The target was the damage-inducible protein DinB from Rhodobacterales.

Target sequence: MARYNAWQNSQLTEMLTGVPDDELRKDRGAFFGSIMATLNHILWGDTMWMSRFTNEVPPPAVPPQQHKEFTQTFAVWSAERFRMDGTIRLWGDRLDTVDLKGDLSWYSGTLKQDFQMPLETCVTHMFTHQTHHRGQVHAMMTAAGLPAPVTDIVFMPKDE

Starting minibinder sequence: MELLSDKEMREEQAKLRKLAGMSGGEALFEQFKQTALKILLNVMANPGLSAAVREQGAADVDQGITKFVENNPDATDEQKGQLYELLEFI

Computed backbone of the complex, before any changes:
Amino acid sequence: MARYNAWQNSQLTEMLTGVPDDELRKDRGAFFGSIMATLNHILWGDTMWMSRFTNEVPPPAVPPQQHKEFTQTFAVWSAERFRMDGTIRLWGDRLDTVDLKGDLSWYSGTLKQDFQMPLETCVTHMFTHQTHHRGQVHAMMTAAGLPAPVTDIVFMPKDE
Amino acid sequence: MELLSDKEMREEQAKLRKLAGMSGGEALFEQFKQTALKILLNVMANPGLSAAVREQGAADVDQGITKFVENNPDATDEQKGQLYELLEFI
């Protein structure tokens, strides 16, 4: 899943580069309103989950209420998205199947509460959450007359 | 985590919708938050739920947060932040 998500995010970066900022931030009636807000939500969620999966990723630096403004510009989002995709891929390369069999335990400072969930479920959620919200971005891009990414995994280029 | 049946999930979803329409103080806020969290943890991690109940649970929490915040404008930024953080499960 990490390689698929990196491929999807790379396509979004390429297709949205050069789109005016007001078009990225226009409220299009989506769940989070705009393309940029939805992209920020995805990156915010990945940062939060990765901070629980590894000590090498700090939690999001913004309050949860500002998840839609996690990055200030598309250029910042693009750089941070690329960096997070690389982090997720390297973390995934280090995993053994056995590493996914246990529980993840964490404390949410925001929710003031302890959690314990199967690690495999949490990891699956991070990837499916990305796919769900990228679908919302795809719908906004199509409605705006922008080019849309190739989403079917069977068309993903093989690395040589 | 308490694993709920489809029936118990529908009861929690109905409770959430009722709470979303109410206004009050910290006790109401905590009740709404814990009801929403119970639903979302089951949506995420309970394999026994039907697809229909799972989808409705996510939709109810999403709509419920919007409605609850509208009905409780005196909620603090910290309280609103807690509810918005639940969107990590959506």

All structures and outcomes were computed predictions, with nothing measured in the laboratory.

## Variant 1

Against the target, A58R/D62Y/G81N was predicted to perform better than the starting design, and it became the baseline. The start had no reliable binding pose. In the variant, binder Tyr62 (helix 3) packed against target Phe31 and Phe32, binder Asn81 (helix 4) met target Pro64, and binder Arg58 (helix 3) made only glancing contact. Aromatic packing may have helped, although no mutation was tested alone.

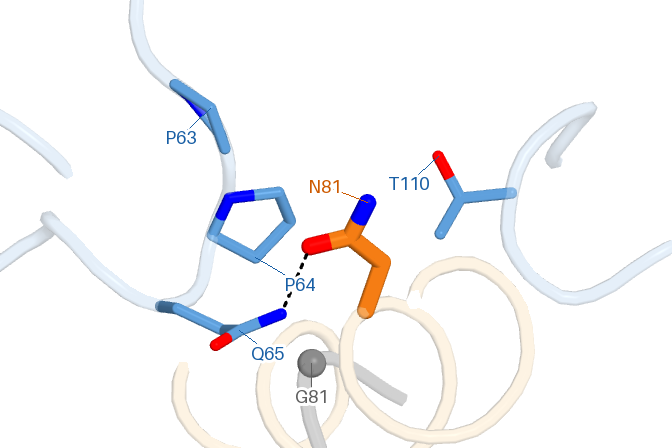
G81N, with the old side chain in gray, the new one in orange, and target Pro63, Pro64, Gln65 and Thr110 in blue. The close-ups each come from a single predicted structure, whose polar contacts are dashed; the text goes by what most predictions agree on, which may be fewer bonds.

## Variant 2

When the binder carried K33R/M44L/E85Y, its predicted affinity fell, and the baseline was kept. No dependable pose remained. Previously, binder Lys33 (helix 2) had hydrogen-bonded to the target Leu111 backbone, and binder Met44 had nestled among target Trp49, Thr121, Cys122 and His125. Binder Glu85 (helix 4) had formed a salt bridge with target Arg52, which neutral tyrosine could not reproduce.

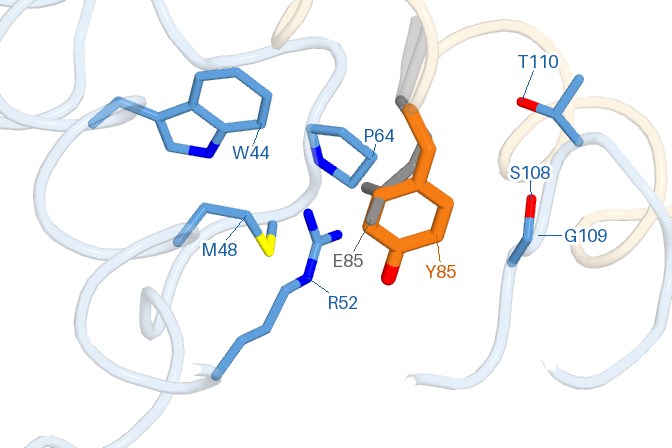
E85Y with target Trp44, Met48, Arg52, Pro64 and Thr110.

## Variant 3

In silico, M1F/T66E/I90V left affinity about the same, and it was not carried forward. Binder Phe1 rested on target Met117, which methionine had only grazed, while binder position 66 (helix 3) still had no lasting contact. At the binder's C-terminus, Val90 kept isoleucine's packing on target Phe31 and backbone hydrogen bond to His133. Binder Leu87 lost contact with target Trp44.

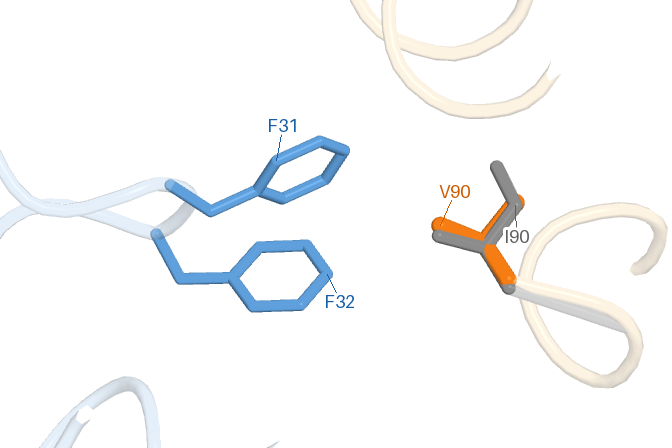
I90V with target Phe31 and Phe32.

## Variant 4

Compared with the baseline, Y62V/Q82V/I90E was predicted to bind more strongly, and it was adopted. Binder Glu90 gave up packing on target Phe31 and hydrogen-bonded to target His41, His129 and His133, a polar cluster that plausibly suited a carboxylate better than a hydrocarbon. Binder Val62 still met both target phenylalanines, and binder Val82 (helix 4) kept target Thr110 but lost Leu111. Binder Phe89 also gained packing on target Trp106 and Phe115.

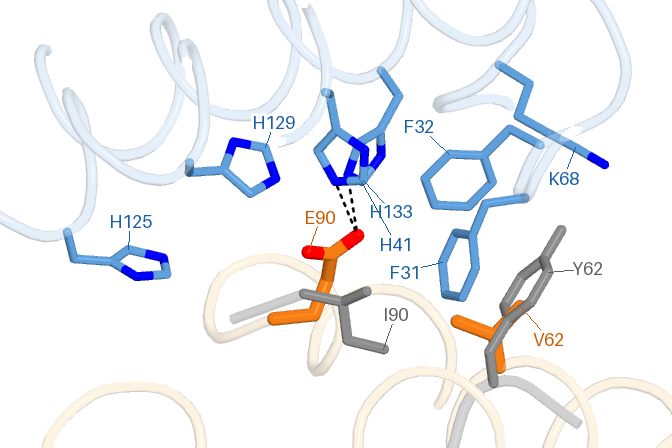
I90E and Y62V with target Phe31, Phe32, His41, His129 and His133.

## Variant 5

With A59Q/V82Q, the binder was predicted to hold the target more firmly, and both mutations were retained. Binder Gln59 (helix 3) lay against target Phe31, which alanine had scarcely reached. The restored binder Gln82 packed on target Thr110, as valine had, and added a hydrogen bond to its backbone. The longer reach of either glutamine could have contributed.

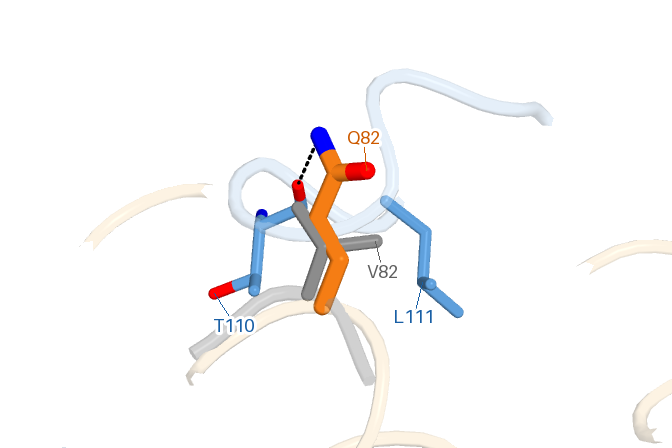
V82Q with target Thr110 and Leu111.

## Variant 6

Against the target, L37M/E90Y was predicted to perform far worse than the baseline, and it was dropped. Binder residue 37 (helix 2) shifted from target Phe115 to Leu111 and Gln113. Binder Tyr90 packed on target Phe31 and Phe32 and hydrogen-bonded to His132 and Gln136, but lost glutamate's bonds to His41 and His129. The new contacts may have been a poor substitute for that histidine network.

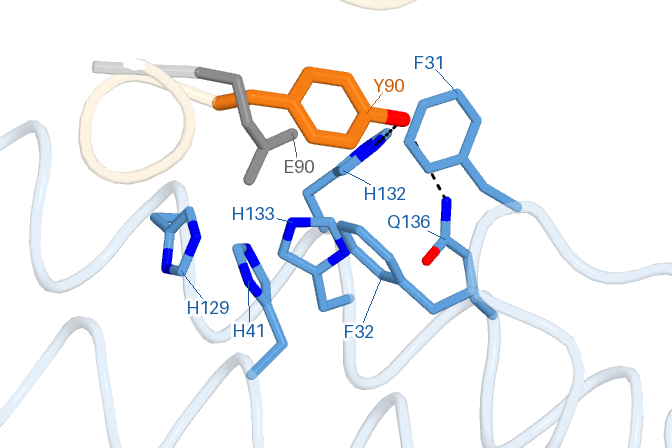
E90Y with target Phe31, Phe32, His41, His129, His132, His133 and Gln136.

## Variant 7

When the binder carried Q34F/E78R/L87G, its computed affinity fell sharply, and the baseline stood. The variant could not be placed reliably. Binder Gln34 (helix 2) had only brushed target Gln113, but on helix 4, Glu78 had paired with target Lys112 and Leu87 had packed on target Trp44 and His67. Arginine could have repelled the lysine, while glycine removed a hydrophobic side chain and may have loosened the helix.

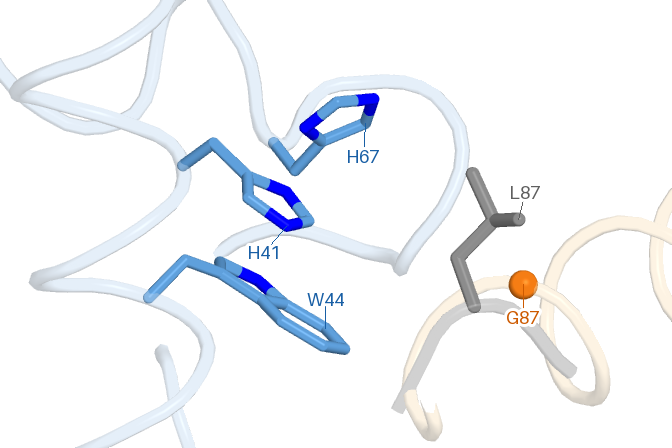
L87G with target His41, Trp44 and His67.

## Variant 8

In silico, K33Q/Q82F/L87R greatly lowered affinity, and it was discarded. No convincing pose emerged. Binder Lys33 had been marginal in this baseline. Phenylalanine lacked the amide with which binder Gln82 could bond to the target Thr110 backbone, and binder Arg87 put a charge where leucine had met target Trp44 and His67. Either change could have been costly.

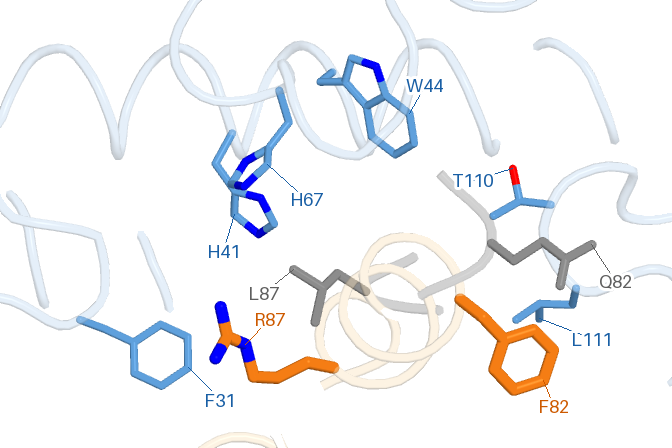
L87R and Q82F with target Trp44, His67, Thr110 and Leu111.

## Variant 9

Relative to the baseline, V62P/E90Y was predicted to bind far more weakly, and it was set aside. Binder Pro62 kept target Phe31 but lost Phe32, and may have distorted helix 3. Binder Tyr90 again lacked the bonds to target His41 and His129. Large losses with different companion mutations cast suspicion on E90Y, without isolating it.

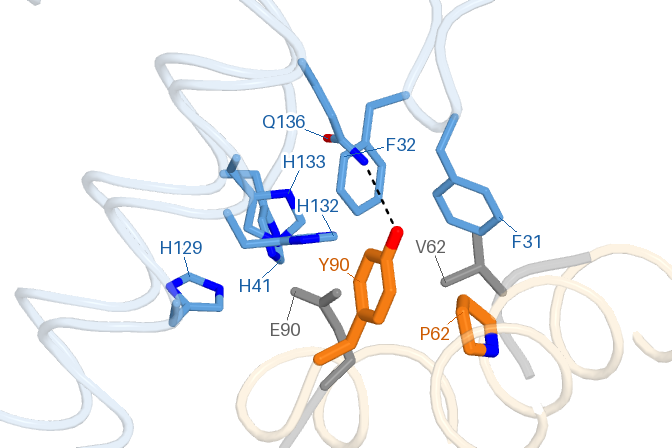
E90Y and V62P with target Phe31, Phe32, His41, His129, His133 and Gln136.

## Variant 10

With R58L/F89L, the binder was predicted to hold the target much less firmly, and neither mutation was kept. Its placement became uncertain. In the baseline, binder Arg58 had leaned on target Phe31, and binder Phe89 (helix 4) had sat among target Trp49, Trp106 and Phe115. The smaller leucine may have filled that aromatic pocket poorly.

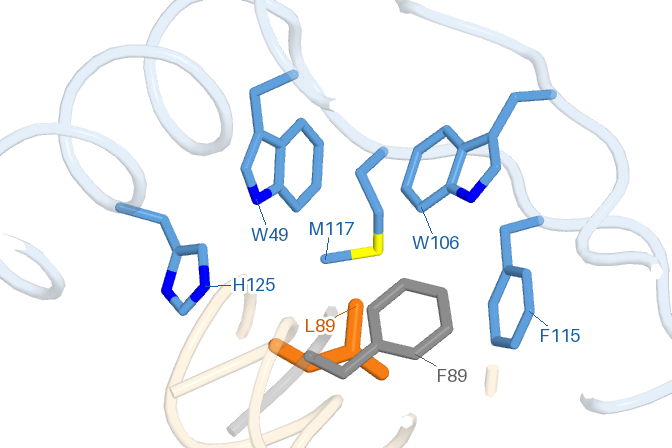
F89L with target Trp49, Trp106, Phe115, Met117 and His125.

## Variant 11

Against the target, L37Q/Q82K performed far worse than the baseline in the predictions, and it was rejected. It gave no trustworthy pose. Glutamine made binder position 37 polar where leucine had contacted target Phe115, and lysine replaced the neutral binder Gln82 beside target Thr110. Both sites may have been ill suited to the added polarity.

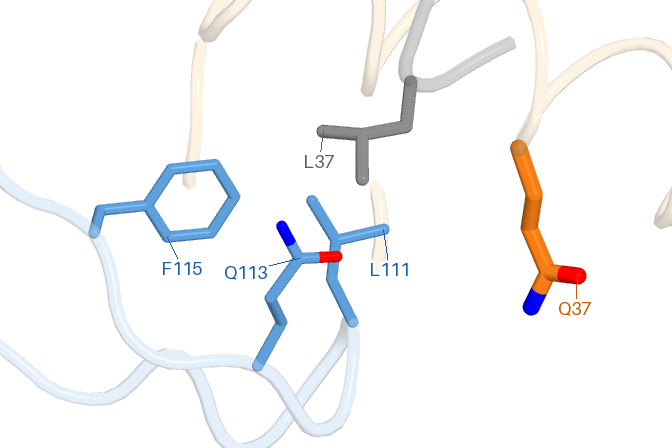
L37Q with target Leu111, Gln113 and Phe115.

## Variant 12

When the binder carried M44D/N81M/E85T, its expected affinity dropped steeply, and the baseline was unchanged. The pose was unresolved. Binder Asp44 brought a charge to a largely hydrophobic site around target Trp49 and Met117. Methionine could not match the hydrogen bonds from binder Asn81 to target Gln65, and threonine shortened binder residue 85, which had reached target Pro64, Thr110 and Leu111. Any of these might have mattered.

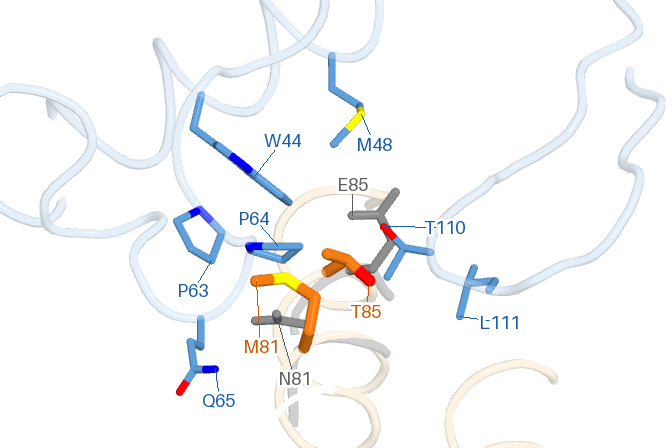
N81M and E85T, laid onto the earlier design's pose, with target Pro64, Gln65, Thr110 and Leu111.

## Variant 13

In silico, R58E/K80R/F89L greatly reduced affinity, and it was not retained. No reliable complex was obtained. Binder Lys80 (helix 4) had only skimmed target Gln65, so likelier causes were the charge reversal beside target Phe31 and the loss of the binder's Phe89 ring. As in variant 10, the effects at binder positions 58 and 89 could not be separated.

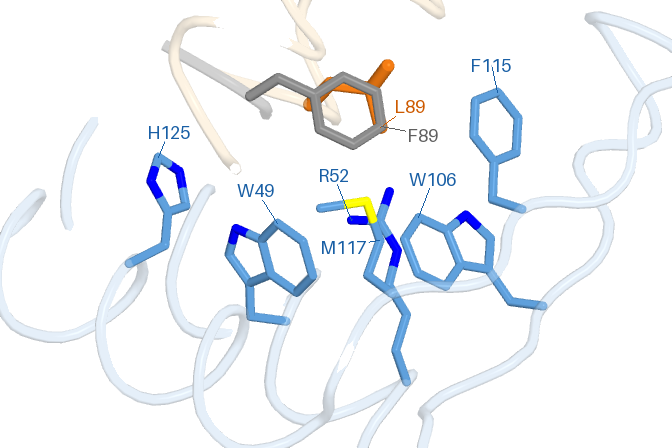
F89L with target Trp49, Arg52, Trp106 and Phe115.

## Variant 14

Compared with the baseline, R58K/L87F was far weaker in predicted binding, and it was dropped. Binder Lys58 lost arginine's contact with target Phe31 despite having the same charge. Binder Phe87 kept target Trp44 and His67 and added Phe32. Arginine's flat guanidinium group may have suited the aromatic ring better, but the contacts did not explain so large a loss.

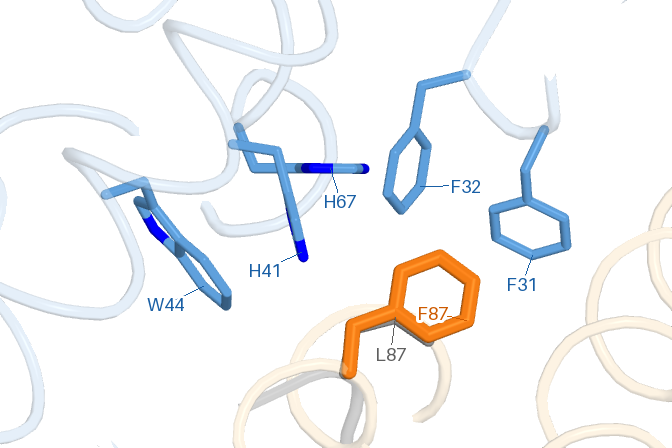
L87F with target Phe31, Phe32, His41, Trp44 and His67.

## Variant 15

With Q82H/Y84S/F89Q, the modelled binder held the target far less firmly, and the baseline remained. The variant had no well-defined pose. On binder helix 4, Gln82 had bonded to target Thr110, Tyr84 had covered target Pro64 and Gln65, and Phe89 had occupied the target's aromatic pocket. Exchanging two rings for smaller polar groups probably sacrificed hydrophobic packing.

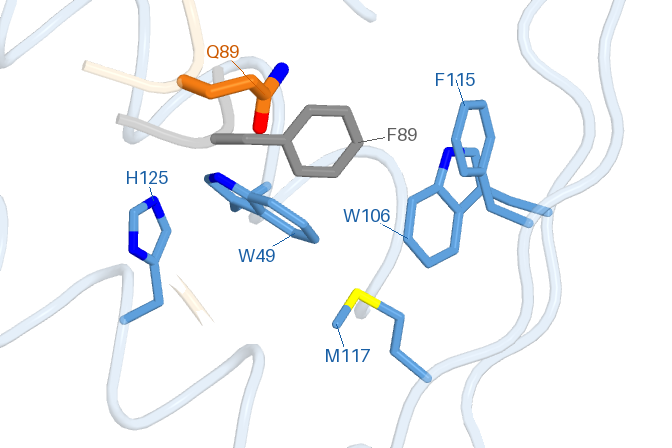
F89Q, laid onto the earlier design's pose, with target Trp49, Trp106 and Phe115.

## Variant 16

Against the target, V62Y/T66E was predicted to perform better than the baseline, and it was adopted. Binder Tyr62 kept valine's packing on target Phe31 and Phe32 and added a hydrogen bond to target Lys68. Binder Glu66 just reached that lysine, perhaps adding some charge attraction, whereas threonine had made no stable contact. T66E had also appeared in the neutral variant 3, which hinted at a larger role for tyrosine, though in a different background.

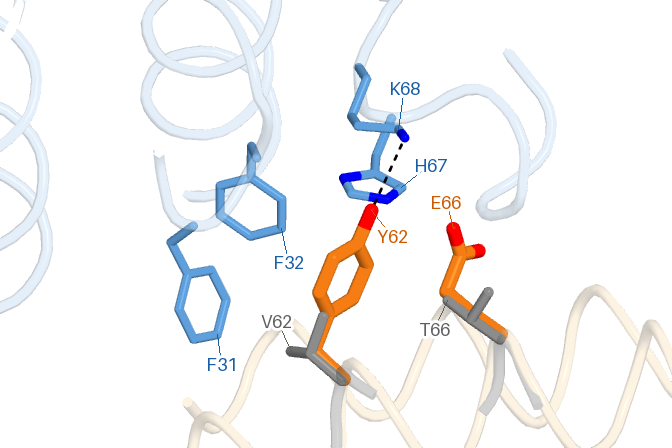
V62Y and T66E with target Phe31, Phe32, His67 and Lys68.

## Final design

Variant 16 was the best overall and was predicted to bind far better than the start, from which it differed by A58R/A59Q/D62Y/T66E/G81N/I90E.

Final sequence: MELLSDKEMREEQAKLRKLAGMSGGEALFEQFKQTALKILLNVMANPGLSAAVREQGRQDVYQGIEKFVENNPDATDEQKNQLYELLEFE

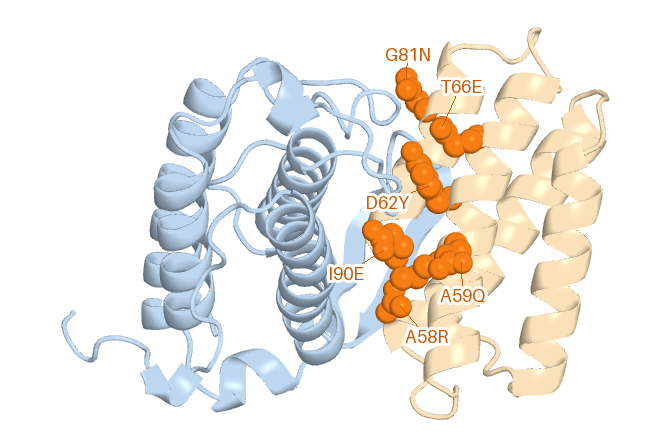
The final complex, with the target in pale blue, the binder in pale orange, and side chains that differ from the start as orange spheres.

## What the predictions favored

Binder helix 4 and the C-terminus carried most of the interface. The predictions favored glutamate at binder position 90 for target His41, His129 and His133, phenylalanine at 89 for target Trp49, Trp106 and Phe115, and leucine at 87 for target Trp44 and His67. Acidic binder residues met the target's positive charges, with Glu85 and Glu88 at target Arg52 and Glu78 at target Lys112. Binder Asn81 and Tyr84 lined target Pro64 and Gln65, while binder Gln82 met target Thr110 and Leu111.

On binder helix 3, the favored Arg58, Gln59 and Tyr62 gathered around target Phe31, with the tyrosine also bonding to target Lys68. Binder helix 2 supplied hydrophobic packing through Leu37 and Met44.

The predictions disfavored binders with tyrosine at 85 or 90, nonaromatic residues at 89, proline at 62, polar residues at 37 or 44, or replacements for Arg58 or Leu87. Because mutations were always combined, these preferences remained inferences from groups of changes.